# Mutating an antibody against a Bradyrhizobium DUF6894 protein

A glutamate on one of the target's helices sits where the antibody's two chains meet, within reach of both. The target is a DUF6894 domain-containing protein from Bradyrhizobium, possibly just one domain of it, and the binder is an antibody Fv. All structures and binding changes here come from computation, with nothing measured in a lab.

Target sequence: MRRYHFDLVDTNSVTDAGGALLADDDQARNVARDLAQEVRETRPQLVGRGYGISVRAANGAEVFRVEIDPKKENGR

Starting antibody: VH: EVQLQESGPSLVKPSQTLSLTCSVTGDSITSGVWSWIRKFPGNKLEYMGYINYDGDTYYHPSLKSRISITRDTSKNQYYLQLNSVTTEDTATYYCARDSLDYWGQGTSVTVSS VL: DIVLTQSPATLSVTPGDSVSLSCRASQSIGQKLHWYQQKSHESPRLLIKYAYLDMSGIPSRFSGSGSGTDFTLSINSVETEDFGMYFCQQSSNKPYTFGGGTKLEIK

Predicted starting complex, target first:
Amino acid sequence: MRRYHFDLVDTNSVTDAGGALLADDDQARNVARDLAQEVRETRPQLVGRGYGISVRAANGAEVFRVEIDPKKENGR
Amino acid sequence: EVQLQESGPSLVKPSQTLSLTCSVTGDSITSGVWSWIRKFPGNKLEYMGYINYDGDTYYHPSLKSRISITRDTSKNQYYLQLNSVTTEDTATYYCARDSLDYWGQGTSVTVSS
Amino acid sequence: DIVLTQSPATLSVTPGDSVSLSCRASQSIGQKLHWYQQKSHESPRLLIKYAYLDMSGIPSRFSGSGSGTDFTLSINSVETEDFGMYFCQQSSNKPYTFGGGTKLEIK
């Protein structure tokens, strides 16, 4: 079991979104995806502004990030 | 800090309309999803419905014929109306921000003659 | 409607004990299971979101686990302020539903 921390982030701000004791990075990614979907559904004004869910390990290092915005290909 | 506060009558007669107000501070009701939940005697919780940032509503199917959730964005308030109440509507009513992370203090409503 | 069954209905413990509260869903809800605490004369307080995510300001002794149909809220070393009602809630399918609650009380 590993401790993960989740923040809602953009270039200018960090908002604590919680923590979890999880088995691995795959579980942490699923939690981050649920958080990202919640933001899209309940805070649509944040969509398109470069927000993401930052997932950090216990040492404070970001292990991955799930973007709020739909992925764009080539030029976006 | 987000705060929600319910207000309205504590006693309503059967067949009347229950009307409650939720006053929101620390957040705009045009930027989220805003819910009503009630807790019956015996600790049974029921999610009644919501009004979202666009003004669209969702209602629990069992309440759909009698419930209305509306808002006044200039006052940052949203409202519950429940028509044709019976004693079975006696409950504590809560307003809350979805995903139910901030709740009001709750208001107790008794439906009685 | 998805039925959430919480067990036990009442759990009597001494402060310092570690406990587990169960919530079982009538069909799979993935990770869309949330836990609330309600103390006497207070409104519900969100403890755990999406089965695992502890909310800001929640003591680290609270943790959630499970997926699909079987979920657990664990309290490591219960403190006197932890006594009260605990509810699970699902957001997988409308209408959203709550479990019947577990009362955590002092032995």

Numbering runs sequentially along each chain. That glutamate is target E38, and each trial is compared with the current lead, the best design so far.

## Light-chain Y to N at position 52

In CDR-L2, Y52 rests against target L22 and Q27 and hydrogen bonds to Q27. What does a small amide do here?

Result: The design ranks worse. Its pose is too uncertain to read contacts from, so the cause stays open.

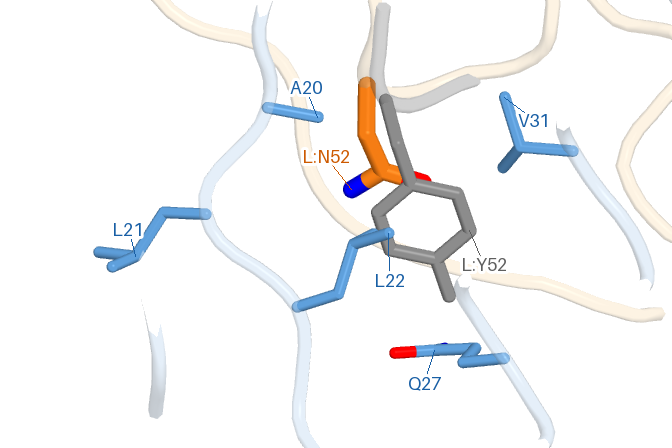
Light-chain Y to N at position 52 near target L22 and Q27, with the old side chain gray, the new one orange and the target blue. Only one of the repeated predictions is pictured each time, with dashes for its possible hydrogen bonds; the text goes by what most predictions agree on, which may be fewer bonds.

## Light-chain D to L at position 54

D54, also in CDR-L2, forms a salt bridge with target R3 and meets target G19 through packing and hydrogen bonds. How does an uncharged leucine compare?

Result: Predicted affinity rises, and this becomes the current lead. Of those contacts, L54 keeps only the backbone-to-backbone bond with G19, while light-chain Q31 gains a hydrogen bond to target D34. Shedding a charge that is costly to pull out of water may help, but the contacts alone do not explain the gain.

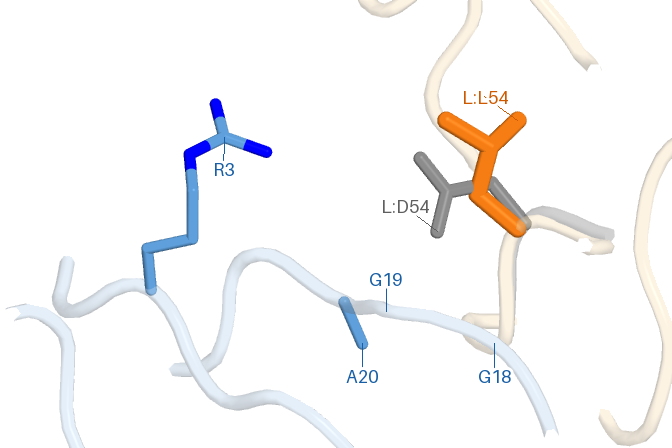
Light-chain D to L at position 54, with target R3 and G19.

## Heavy-chain S to D at position 31

S31 in CDR-H1 hydrogen bonds to target Q45. What happens with an acid in its place?

Result: Computed binding holds about steady, and the mutation is set aside. D31 trades the hydrogen bond for packing on Q45, apparently an even exchange.

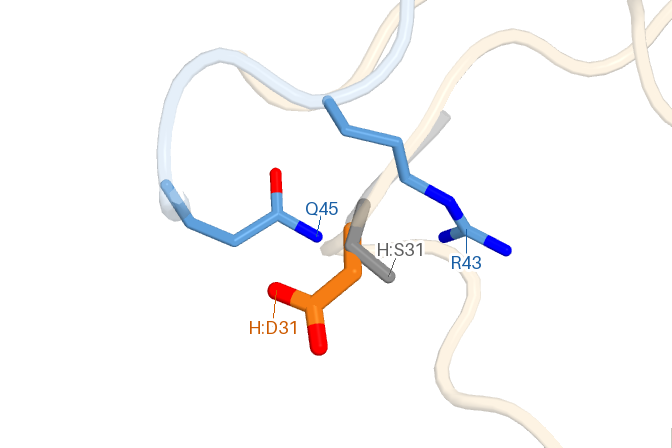
Heavy-chain S to D at position 31, with target R43 and Q45.

## Light-chain Y to H at position 50

Y50 in CDR-L2 lies against target D34 and hydrogen bonds to target E38. How does a smaller ring fare?

Result: The modelled interface deteriorates. H50 touches both acids and still bonds to E38, but light-chain Q31 loses its bond to D34. Tyrosine may fit the neighbouring polar contacts better.

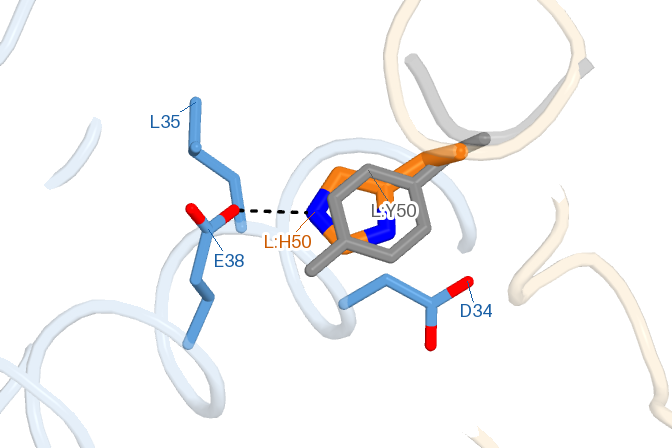
Light-chain Y to H at position 50, with target D34 and E38.

## Light-chain K to Y at position 49

Framework residue K49 forms a salt bridge with target E38. What if it turns aromatic?

Result: Predicted affinity falls sharply, and no reliable pose emerges. Tyrosine probably leaves E38 without its countercharge, and the ring may also crowd the site.

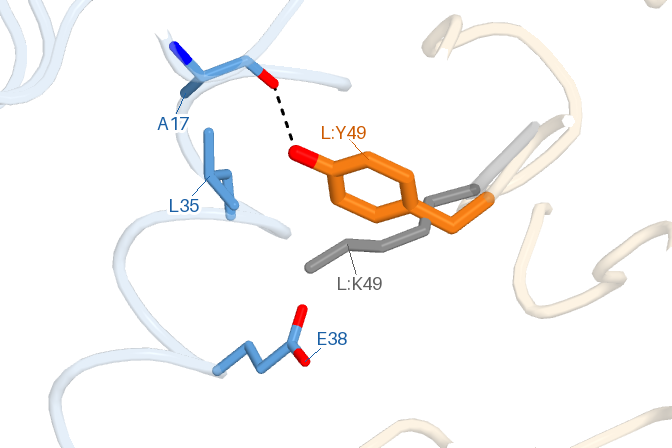
Light-chain K to Y at position 49, with target L35 and E38.

## Heavy-chain Y to L at position 53

Y53 in CDR-H2 packs against target P44. Does it matter whether this side chain is aromatic?

Result: Computed binding goes down. L53 still touches P44, and heavy-chain V33 gains a backbone bond with target T42, but heavy-chain S99 loses its hydrogen bond to target E38. The cost may lie in that wider shift.

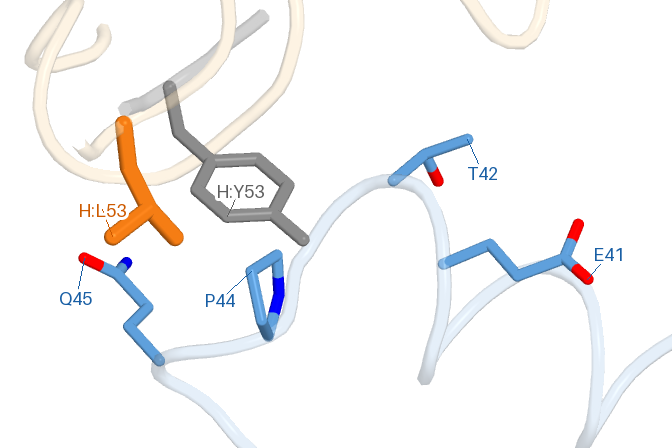
Heavy-chain Y to L at position 53, with target T42 and P44.

## Light-chain Y to H at position 50 and L to Q at position 53

Y50 contacts target D34 and E38, while its CDR-L2 neighbour L53 nestles among target F6, G18, G19, V31 and L35. What do histidine and glutamine do together?

Result: The pair ranks far worse, with no trustworthy pose. H50 alone costs less, which suggests that a polar amide in this nonpolar patch adds to the damage.

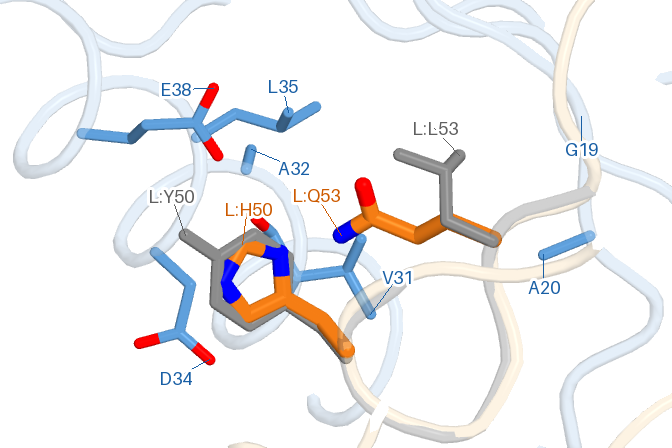
Light-chain Y to H at position 50 and L to Q at position 53, laid onto the earlier design's pose near target V31, L35 and E38.

## Heavy-chain V to N at position 33 and light-chain L to N at position 54

V33 in CDR-H1 packs on target T42, and L54 bonds through its backbone to target G19. How do two asparagines compare?

Result: Predicted affinity is essentially unchanged, so the lead stays. N33 only grazes target E41 and T42, while light-chain K49 and Y50 gain packing on target E38. N54 keeps the G19 bond, as expected for a contact that needs no side chain.

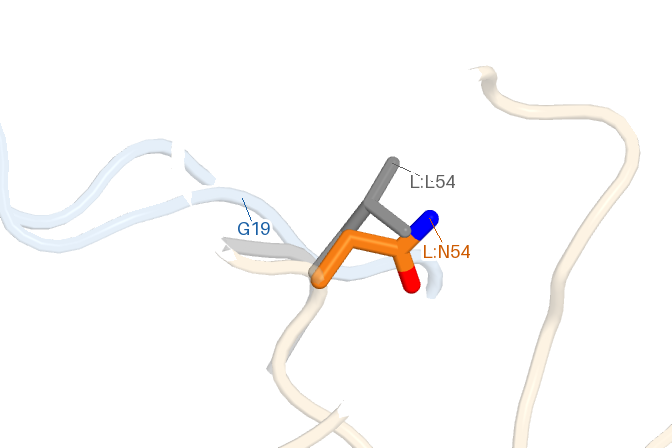
Light-chain L to N at position 54, with target G19.

## Heavy-chain D to M at position 98 and light-chain Y to R at position 52

D98 in CDR-H3 just brushes target T42, and Y52 rests on target L22. What do longer side chains bring?

Result: The design ranks about level, and neither mutation is kept. M98 packs on T42, and R52 lies against target L22 and Q27. Arginine's long stem may stand in for the ring, though opposing effects could be cancelling.

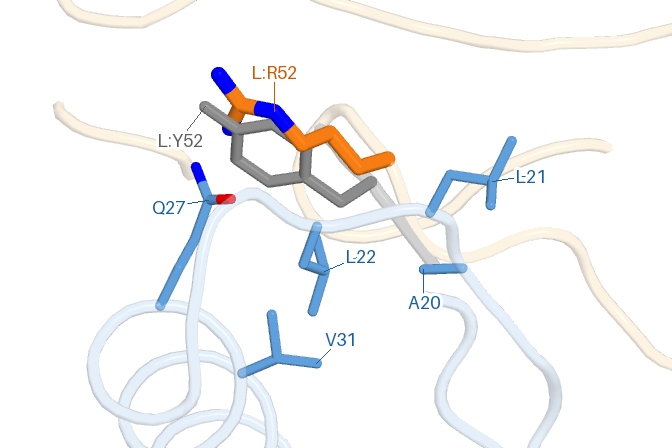
Light-chain Y to R at position 52, with target L22 and Q27.

## Light-chain Q to L at position 31 and K to R at position 49

Q31 in CDR-L1 hydrogen bonds to target D34, and K49 pairs with target E38. What follows when both change?

Result: The modelled interface deteriorates. R49 keeps the salt bridge, but L31 cannot make the hydrogen bond, and light-chain L53 loses contact with target V31. Either the missing bond or arginine's bulk could be responsible.

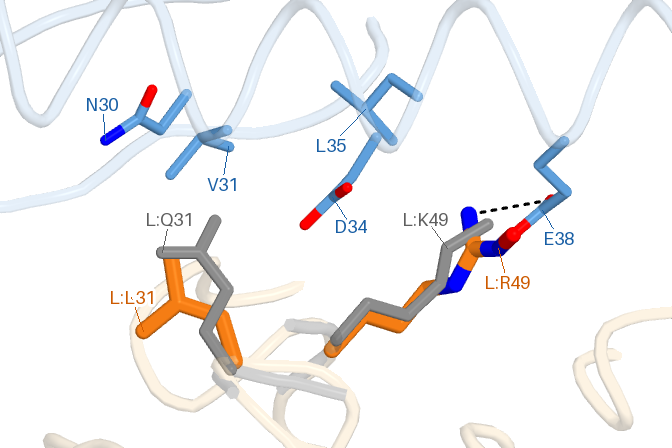
Light-chain Q to L at position 31 and K to R at position 49, with target V31, D34 and E38.

## Light-chain Y to F at position 50 and L to S at position 53

Y50 hydrogen bonds to target E38, and L53 fills the patch around target F6 and L35. What is the effect of trimming both?

Result: Computed binding goes down steeply, and the pose is uncertain. Phenylalanine lacks the hydroxyl and serine would leave the patch underfilled, but their effects cannot be separated.

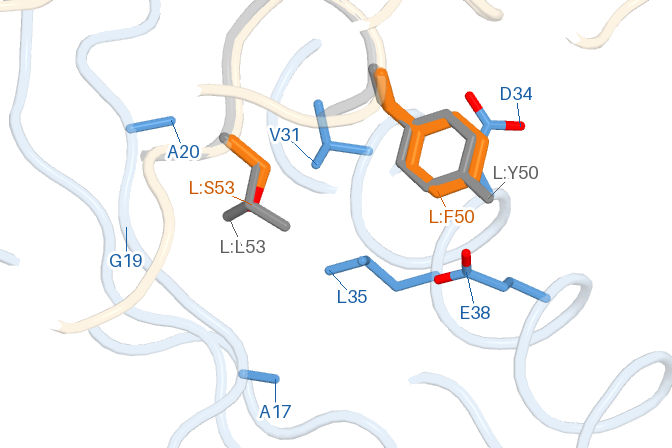
Light-chain Y to F at position 50 and L to S at position 53, with target V31, L35 and E38.

## Heavy-chain S to D at position 31 and D to M at position 98

S31 hydrogen bonds to target Q45, and D98 hardly reaches target T42. How do these two previously tried mutations combine?

Result: The modelled interface improves, and both join the current lead. D31 packs on Q45 with a backbone hydrogen bond, and M98 packs on T42. Neither earlier trial showed a gain, so the credit goes to the pair, perhaps for a closer fit along this stretch of the target.

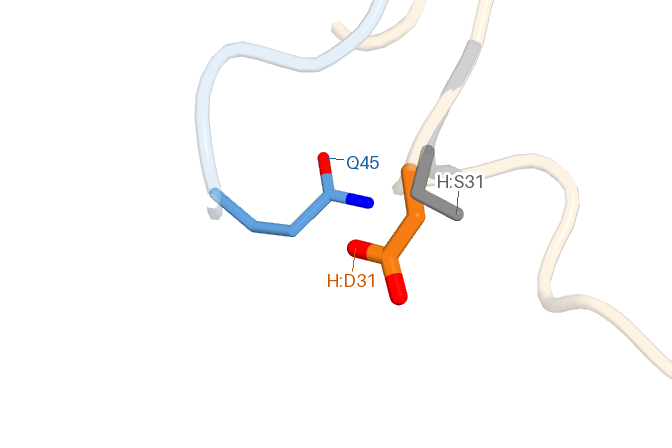
Heavy-chain S to D at position 31, with target Q45.

## Heavy-chain S to F at position 99

S99 in CDR-H3 now makes only slight contact with target E38. What does a large ring do there?

Result: Computed binding hardly moves, and serine stays. F99 packs on E38 and heavy-chain Y53 reaches target T42, so extra contact alone seems insufficient.

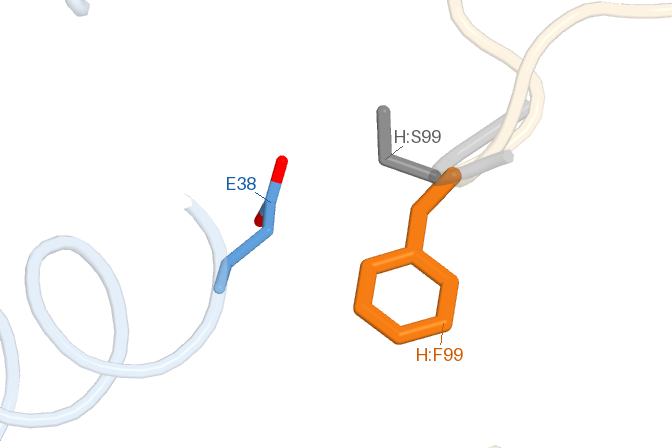
Heavy-chain S to F at position 99, with target E38.

## Heavy-chain V to T at position 33 and light-chain L to Y at position 53

V33 touches target T42, and L53 sits between target G18, G19 and L35. How do two hydroxyl-bearing replacements fare?

Result: Predicted affinity falls a long way, leaving no dependable pose. Heavy-chain position 33 has already accepted a polar residue in another pair, so suspicion falls on tyrosine overfilling the patch, without proof.

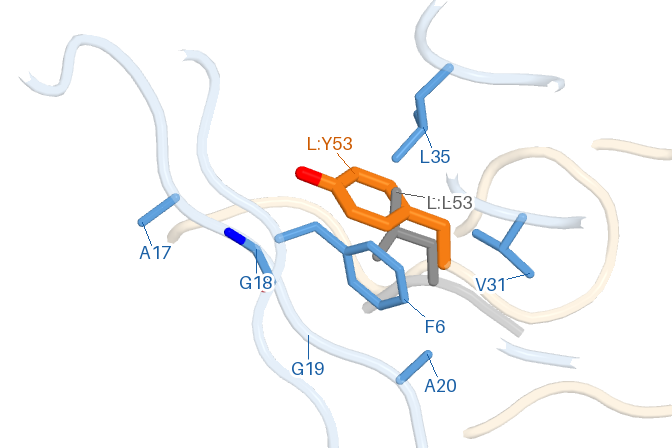
Light-chain L to Y at position 53, with target F6, G19, V31 and L35.

## Heavy-chain Y to N at position 53 and light-chain Y to S at position 52

Heavy-chain Y53 packs on target P44, while light-chain Y52 contacts target L22 and Q27. What happens without either ring?

Result: The ranking is about the same, so the lead stands. N53 still touches P44, and S52 only skims L22 and its surroundings. Heavy-chain V33 and light-chain Y50 gain hydrogen bonds to the target backbone, while light-chain K32 loses a salt bridge with target D34. These shifts may balance out, though they do not clearly explain why earlier single mutations at both positions did worse.

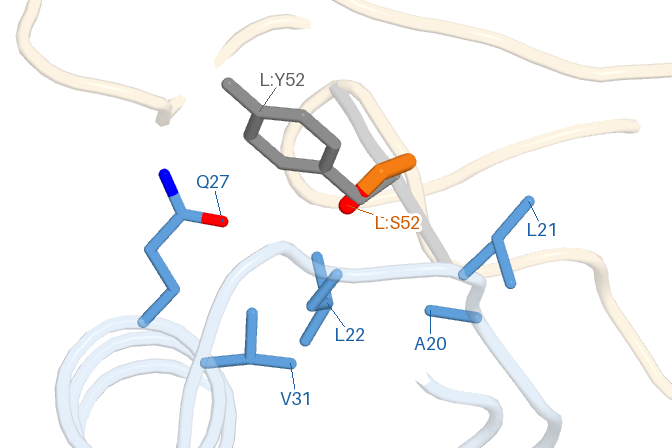
Light-chain Y to S at position 52, with target A20, L22 and Q27.

## Heavy-chain S to P at position 99

S99 still sits at the edge of contact with target E38. What does proline do in this loop?

Result: Predicted affinity rises sharply, making this the current lead. P99 packs on E38, although heavy-chain D31 loses its backbone bond to target Q45 and light-chain Y50 its contact with target L35. Phenylalanine also packed on E38 without a gain, so proline's compact shape or its stiffening of CDR-H3 is the likelier cause.

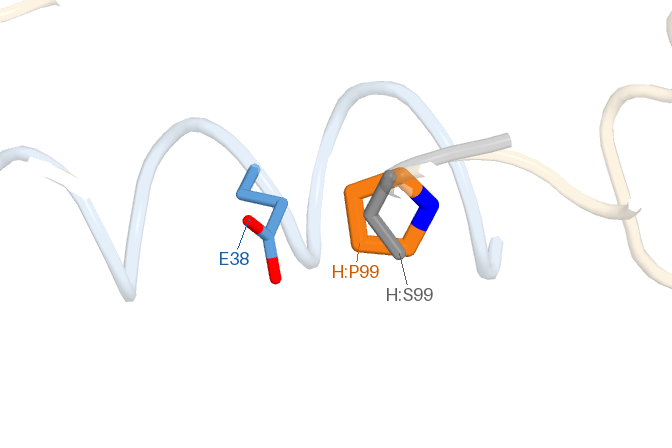
Heavy-chain S to P at position 99, with target E38.

## The final design

The best design carries light-chain L54 and heavy-chain D31, M98 and P99. It ranks far better than the start, and its interface is predicted with confidence.

Final antibody: VH: EVQLQESGPSLVKPSQTLSLTCSVTGDSITDGVWSWIRKFPGNKLEYMGYINYDGDTYYHPSLKSRISITRDTSKNQYYLQLNSVTTEDTATYYCARMPLDYWGQGTSVTVSS VL: DIVLTQSPATLSVTPGDSVSLSCRASQSIGQKLHWYQQKSHESPRLLIKYAYLLMSGIPSRFSGSGSGTDFTLSINSVETEDFGMYFCQQSSNKPYTFGGGTKLEIK

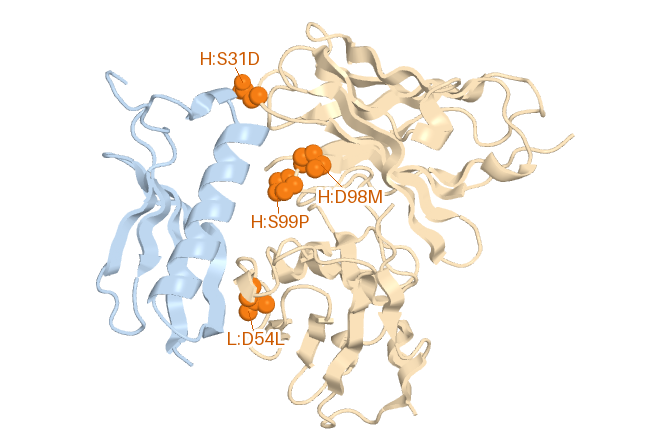
The final complex, with the target pale blue, the binder pale orange and the mutated side chains as orange spheres.

## What this target wants

The predictions favor surrounding target E38 with a positive charge at light-chain 49, a hydrogen-bonding tyrosine at light-chain 50 and a compact proline at heavy-chain 99. Nearby target D34 takes polar partners, light-chain Q31 and K32.

The patch around target F6, V31 and L35 appears to want a mid-sized nonpolar side chain, light-chain L53. Light-chain 54 binds target G19 through its backbone in the models, and leucine ranks above aspartate there. Along target T42 to Q45, the predictions favor heavy-chain D31 and M98 together. The tyrosines at light-chain 52 and heavy-chain 53 are reasonable defaults, though replaceable in some combinations.

The changes to avoid, on these predictions, are tyrosine at light-chain 49, histidine at light-chain 50, and polar or bulky replacements for light-chain L53, which were tried only in pairs but ranked far worse every time.